Redesigning a nanobody against ribonuclease VapC22

A methionine, with its flexible, nonpolar side chain, sat in a target loop where the nanobody's CDR1 and CDR2 converged. The target was the bacterial ribonuclease VapC22. All structures and binding outcomes here were computed predictions, not measurements.

Target sequence: MSEQFLVTDTHPLIYFFCNNQSRLSTKARRAFTAATETMTTVIYVPTPVIWEVAMLVEDKQITISEPFSDWIDELFQYKAIVPASFEVDTVKNYYGLNYHNDPFDRAIVATALQLDLPLISNDGKMHEHKPCKLFWD

Starting nanobody: QVKLQESGGGLVQPGGSLRLSCASSVPISSFLSMGWYRQAPGKQRELVAGINSRGDPFYADSVKGRFTISRDDAKNTVFLQMNSLTTEDTAVYYCNAISIEGGRGYNYWGQGTQVTVSS

Structure prediction before any mutation:
């Protein structure tokens, strides 16, 4: 059964929207395709994910052809791609996630825990420690 | 509040046709998408066909060319025309709708209608 509600990590989002879809698992690619084409899957994008994309563009680790603000506006024109705000309650889930020192990875996991939804990620430390439900293969 | 009511299920011979209907208690234009799922005994529920708010249909590979999904906004109803039915199509068929309200996703299900393909 395909999942109808998911949360995305930073790199799967980049792989799908920035012409690197071969790096997605078949399952993750189908989820993004379902969200963008059929709207039978809803994918939440944590605000820390968007923050990390901004940093990767600024550091020239990824390239986008339009201004960053326009790229974000276009991303959220997909009705089944939905921002998930980082709130006080998200910080409560963030506190005590000691499996990793990266504040972005912890904030993203905390968002998935708050929503009680699987996280689309191939991150090695996440798969090793399983701090939340994971969606990849 | 939101209610989905399926109809049109029943017993049909192989090669036959059925038309399923799903009536919504709210305007179907308010949904992000609607669709049909089915569940056969001992199997997981699976997507059969969907249609989004733009009217774009989607089909599982197993039903492409045989099933047609459509919507009638004036009647608040989604239809599934099922042609060339086989015993593999026997299942309970569920209507599903997804909405986004206030930045949150909601999932609605009907009660299901039995489709049985048997000689």

Numbering ran sequentially along each chain. That methionine, target M39, touched binder L32, S33, N52 and R54. Binder CDR3 lay against target F5, T40 and V42 and formed hydrogen bonds with target Q4 and Y44.

Round 1 tried L32H, S33K and R54L, and predicted binding decreased sharply. All three original residues had contacted target M39, with S33 hydrogen-bonding to its backbone. A long lysine may have crowded that spot, but no reliable pose emerged to show it.

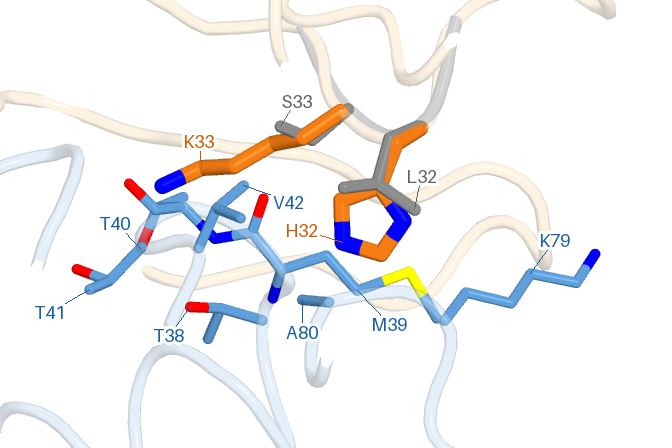
L32H and S33K overlaid on the earlier pose near target M39, K79 and A80, with old side chains gray, new ones orange and target residues blue. Throughout, dashed lines are the polar contacts of just the one model drawn; the text follows the consensus of the predictions, so the two can differ.

Round 2 paired R54Y with I100L, and the computed verdict was beneficial. In CDR2, Y54 kept target M39 and added K79, perhaps because a neutral ring suited that lysine better than another positive charge. In CDR3, position 100 shifted from target V42 to V82. Both changes entered the working design, sharing the credit.

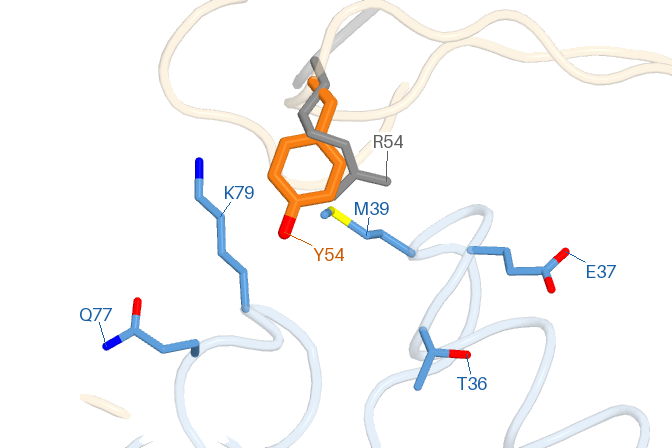
R54Y beside target M39, Q77 and K79.

Under L32F, N52R and L100Q in round 3, interaction was predicted to be strongly disfavoured. Binder L32 had rested against target M39, K79 and A80, while N52 hydrogen-bonded to the target E37 backbone. Larger replacements may not have fitted, though their placement was uncertain.

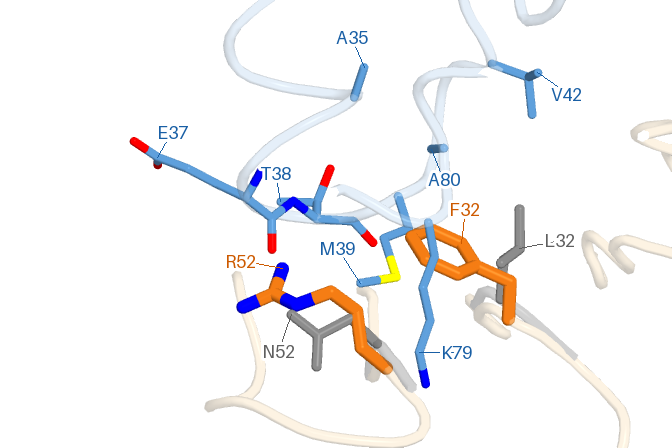
L32F and N52R overlaid on the earlier pose near target E37, M39 and K79.

For L32P and N52G in round 4, modelled binding fell steeply, leaving no dependable structure. Glycine removed the side chain that had bonded to target E37, and proline could have distorted CDR1.

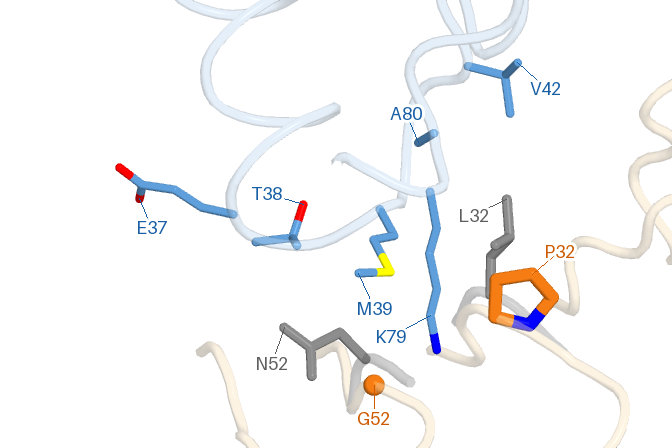
L32P and N52G overlaid on the earlier pose near target E37, M39 and A80.

Round 5 tested S53A with L100E, and the prediction was favourable. Binder A53 settled against target M39, which serine had only grazed. E100 retained target V82 and both touched and hydrogen-bonded to target Y44, although binder N96 lost its bond to target Q4. Both changes were kept.

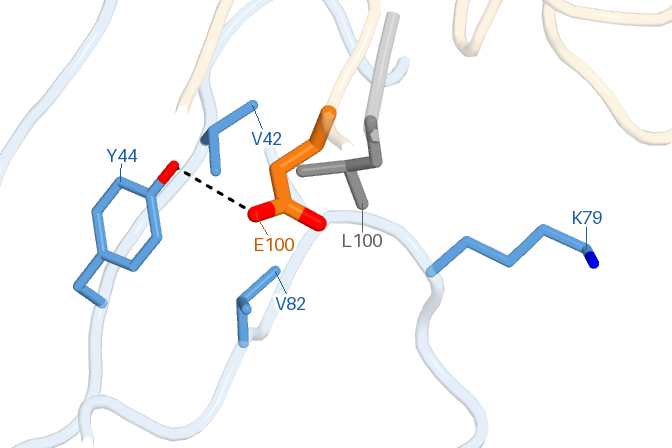
L100E beside target Y44 and V82.

With F58A and N107F in round 6, interaction was expected to be much weaker. Alanine removed a CDR2 ring that had covered target T38 and T40, and phenylalanine could not reproduce the side-chain hydrogen bond from binder N107 to target Q4. Either loss might explain why the complex could not be modelled reliably.

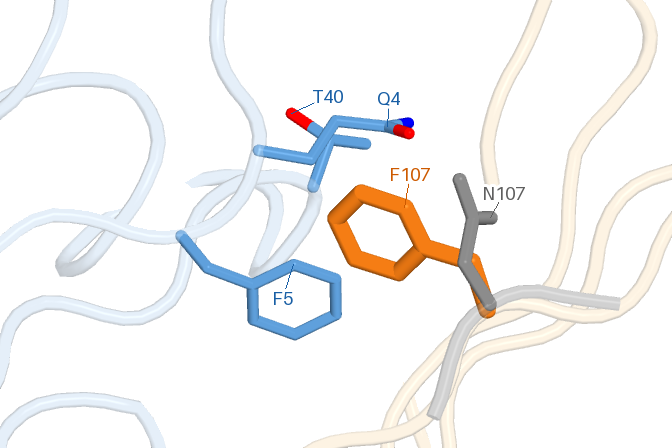
N107F overlaid on the earlier pose near target Q4 and F5.

Round 7 brought Y54D and R104Y, and a large decrease in predicted binding. Binder Y54 had touched target M39 and K79 and bonded to the Q77 backbone, whereas binder R104 had only brushed target Y44. Losing the ring at 54 was a plausible cause, but no trustworthy pose was available.

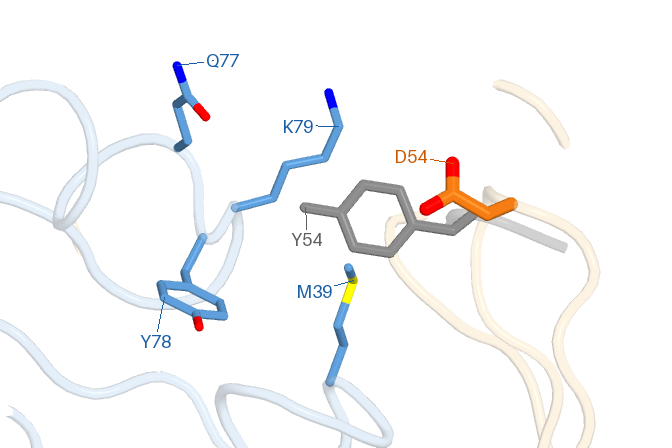
Y54D overlaid on the earlier pose near target M39, Q77 and K79.

Round 8 combined D56E, E100L and N107T, which were computed to be beneficial. Binder L100 gave up target Y44 but held V82, and T107 preserved the contacts with target Q4 and F5. Position 56 had no steady contact before or after. Elsewhere, binder N96 regained its bond to target Q4, A53 reached target K79, and L32 left target M39. The gain may therefore have been indirect. All three changes joined the working design.

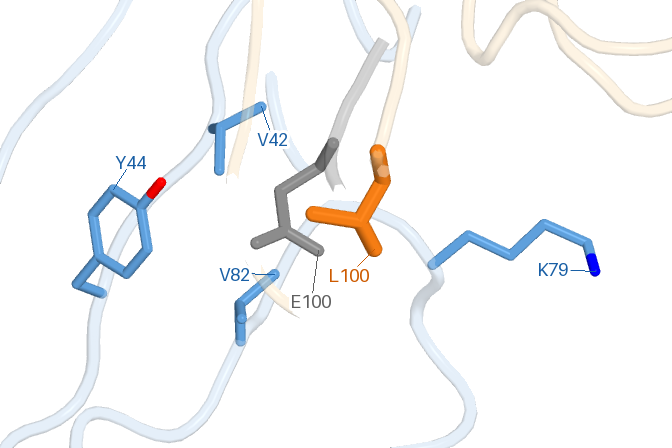
E100L beside target Y44 and V82.

Under N52K, I98Y and L100V in round 9, modelled interaction was heavily disfavoured. The nanobody sat differently: K52 touched target T40 instead of bonding to E37, Y98 lay against target F5 and Y44 instead of Q4 and T40, and V100 lost target V82. The new contacts apparently did not make up for the old.

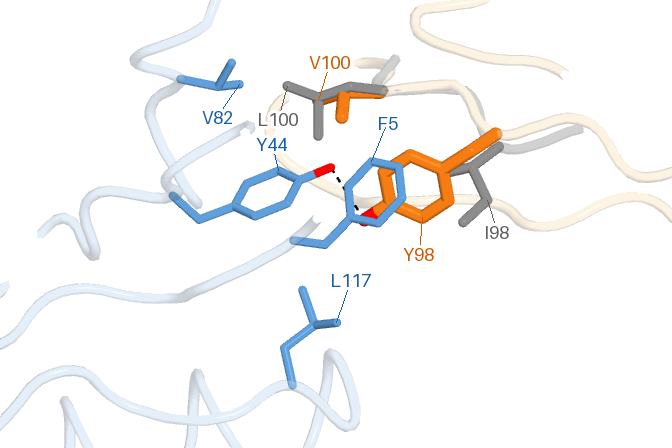
I98Y and L100V near target F5, Y44 and V82, with the old binder overlaid on the new pose.

For L32G and L100I in round 10, predicted binding decreased. Glycine surrendered the contacts with target K79 and A80, while I100 traded target V82 for V42 and A80. Binder A53 and Y54 also lost target K79, suggesting that L32 may have helped organize this patch.

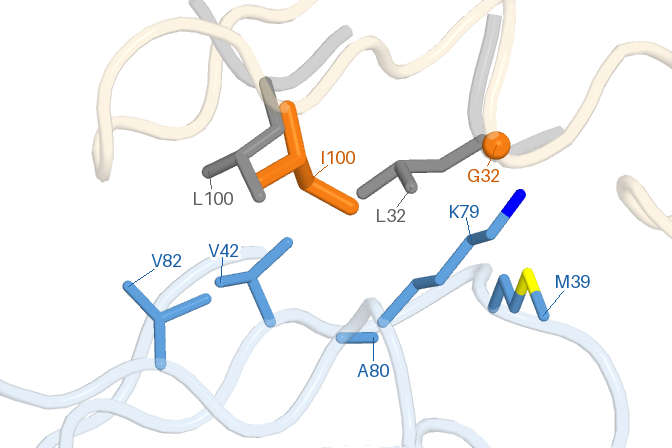
L100I and L32G near target V42, K79, A80 and V82.

Round 11 tested G105W and Y106D in CDR3, and the computed verdict was highly detrimental. The backbone of binder G105 had hydrogen-bonded to target Y44, while Y106 only skimmed target F5. Tryptophan may have blocked the close approach that glycine allowed, although the variant's geometry remained unresolved.

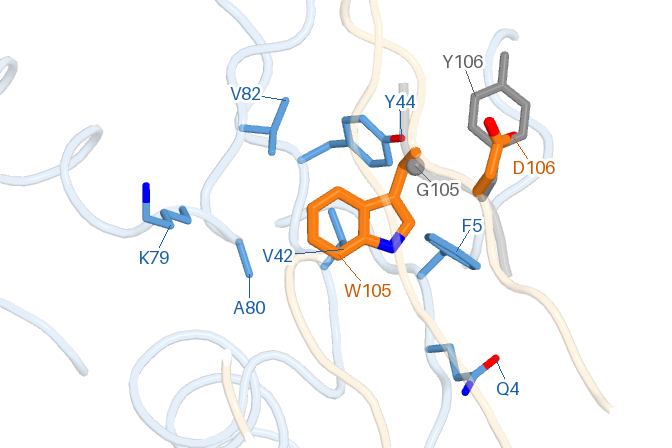
G105W and Y106D overlaid on the earlier pose near target F5 and Y44.

With L32T and Y54I in round 12, interaction was predicted to suffer greatly, and no convincing pose was found. Both original residues had leaned on target K79. Their shorter, beta-branched replacements may have been unable to reach it.

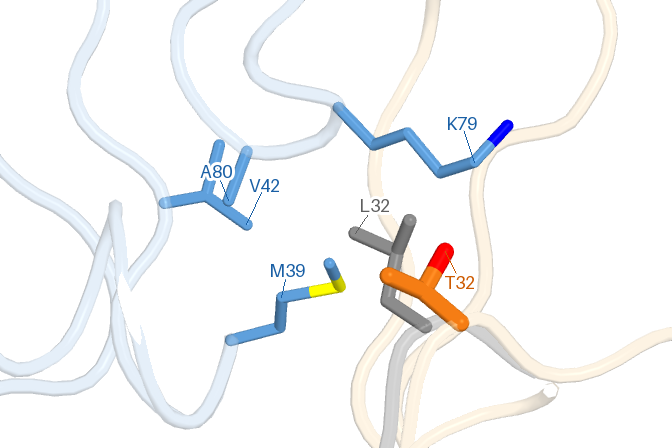
L32T overlaid on the earlier pose near target K79 and A80.

Round 13 paired L32T with T107E, and expected binding dropped sharply. Binder T32 touched target M39 instead of K79 and A80. E107 still bonded to target Q4, but binder N96 and I98 lost their hold on that glutamine. New contacts with target V42, Y44 and Q77 seemingly failed to compensate.

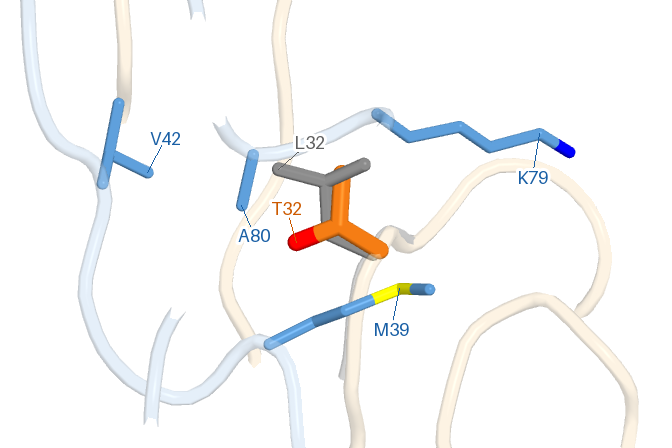
L32T beside target M39, K79 and A80.

Round 14 tried L100F and G103I, and the prediction was strongly unfavourable. Binder F100 spanned target V42 and V82, while I103 gained contact with target V82 and a backbone hydrogen bond to target Y44. These added contacts did not explain the result.

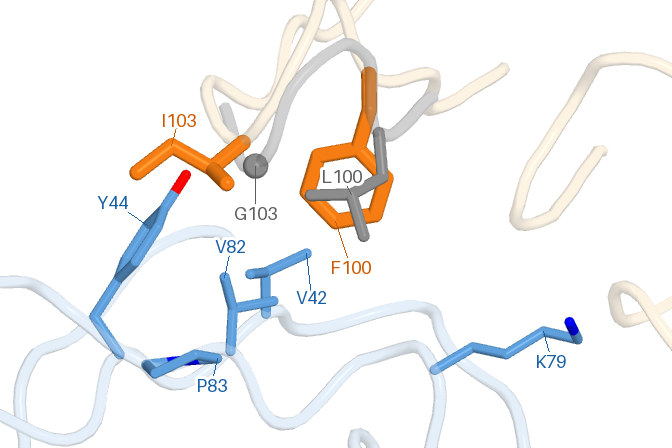
L100F and G103I beside target V42, Y44 and V82.

Under N52Y and I98H in round 15, computed interaction was severely disfavoured. Binder N52 had fitted against the target loop from E37 to M39, and I98 against target Q4 and T40. Rigid rings may have suited those spaces poorly, though the nanobody could not be placed with confidence.

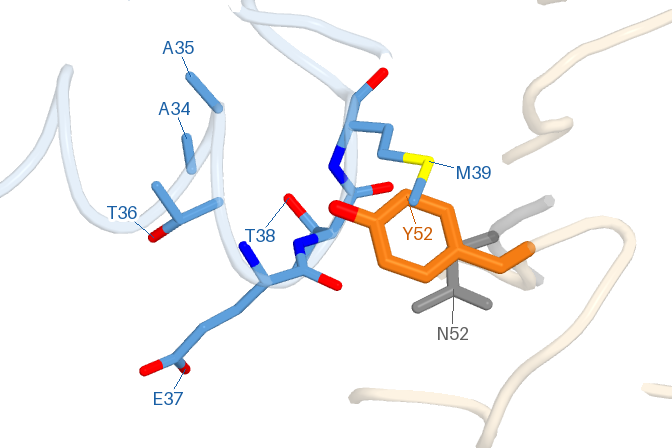
N52Y overlaid on the earlier pose near target E37, T38 and M39.

For L32Y, N96F and L100Q in round 16, predicted binding showed a large decrease, with no credible arrangement to inspect. Binder F96 lacked the amide that had bonded to target Q4, and the leucines facing target K79, A80 and V82 became more polar residues. Any of these could have contributed.

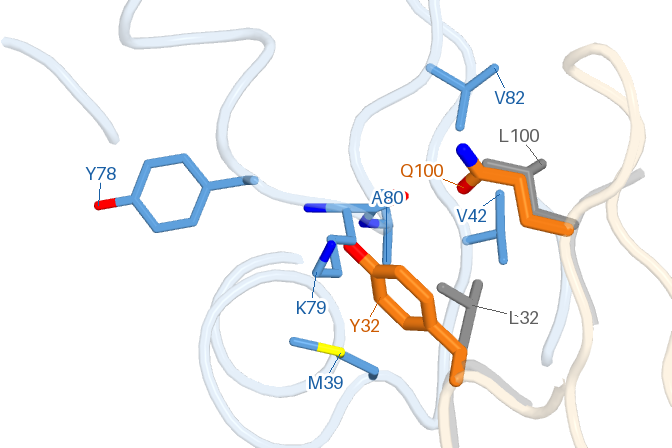
L32Y and L100Q overlaid on the earlier pose near target K79, A80 and V82.

The working design from round 8 was the best overall. It carried S53A, R54Y, D56E, I100L and N107T, had a confidently modelled interface, and was predicted to bind far better than the start.

Final nanobody: QVKLQESGGGLVQPGGSLRLSCASSVPISSFLSMGWYRQAPGKQRELVAGINAYGEPFYADSVKGRFTISRDDAKNTVFLQMNSLTTEDTAVYYCNAISLEGGRGYTYWGQGTQVTVSS

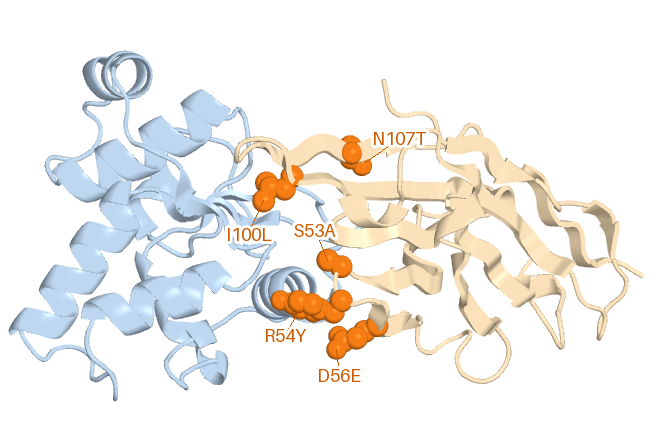
The final complex, with the target pale blue, the binder pale orange and side chains that differ from the start as orange spheres.

Around target M39 and K79, the predictions favoured a largely nonpolar binder cluster: leucine at 32, alanine at 53 and tyrosine at 54. Beside it, compact polar S33 and N52 bonded to the target backbone, and aromatic F58 covered target T38 and T40. In CDR3, they favoured small, neutral hydrogen-bonding residues at 96 and 107 for target Q4, aliphatic side chains at 98 and 100, and glycine at 105 beside target Y44. Position 100 also accommodated glutamate in one improved design.

Because changes always came in groups, the warnings applied to combinations. Those to avoid replaced binder L32 or N52, stripped the ring from 54 or 58, or added bulk at 96, 98, 103 or 105. Extra contacts alone did not ensure better predicted binding.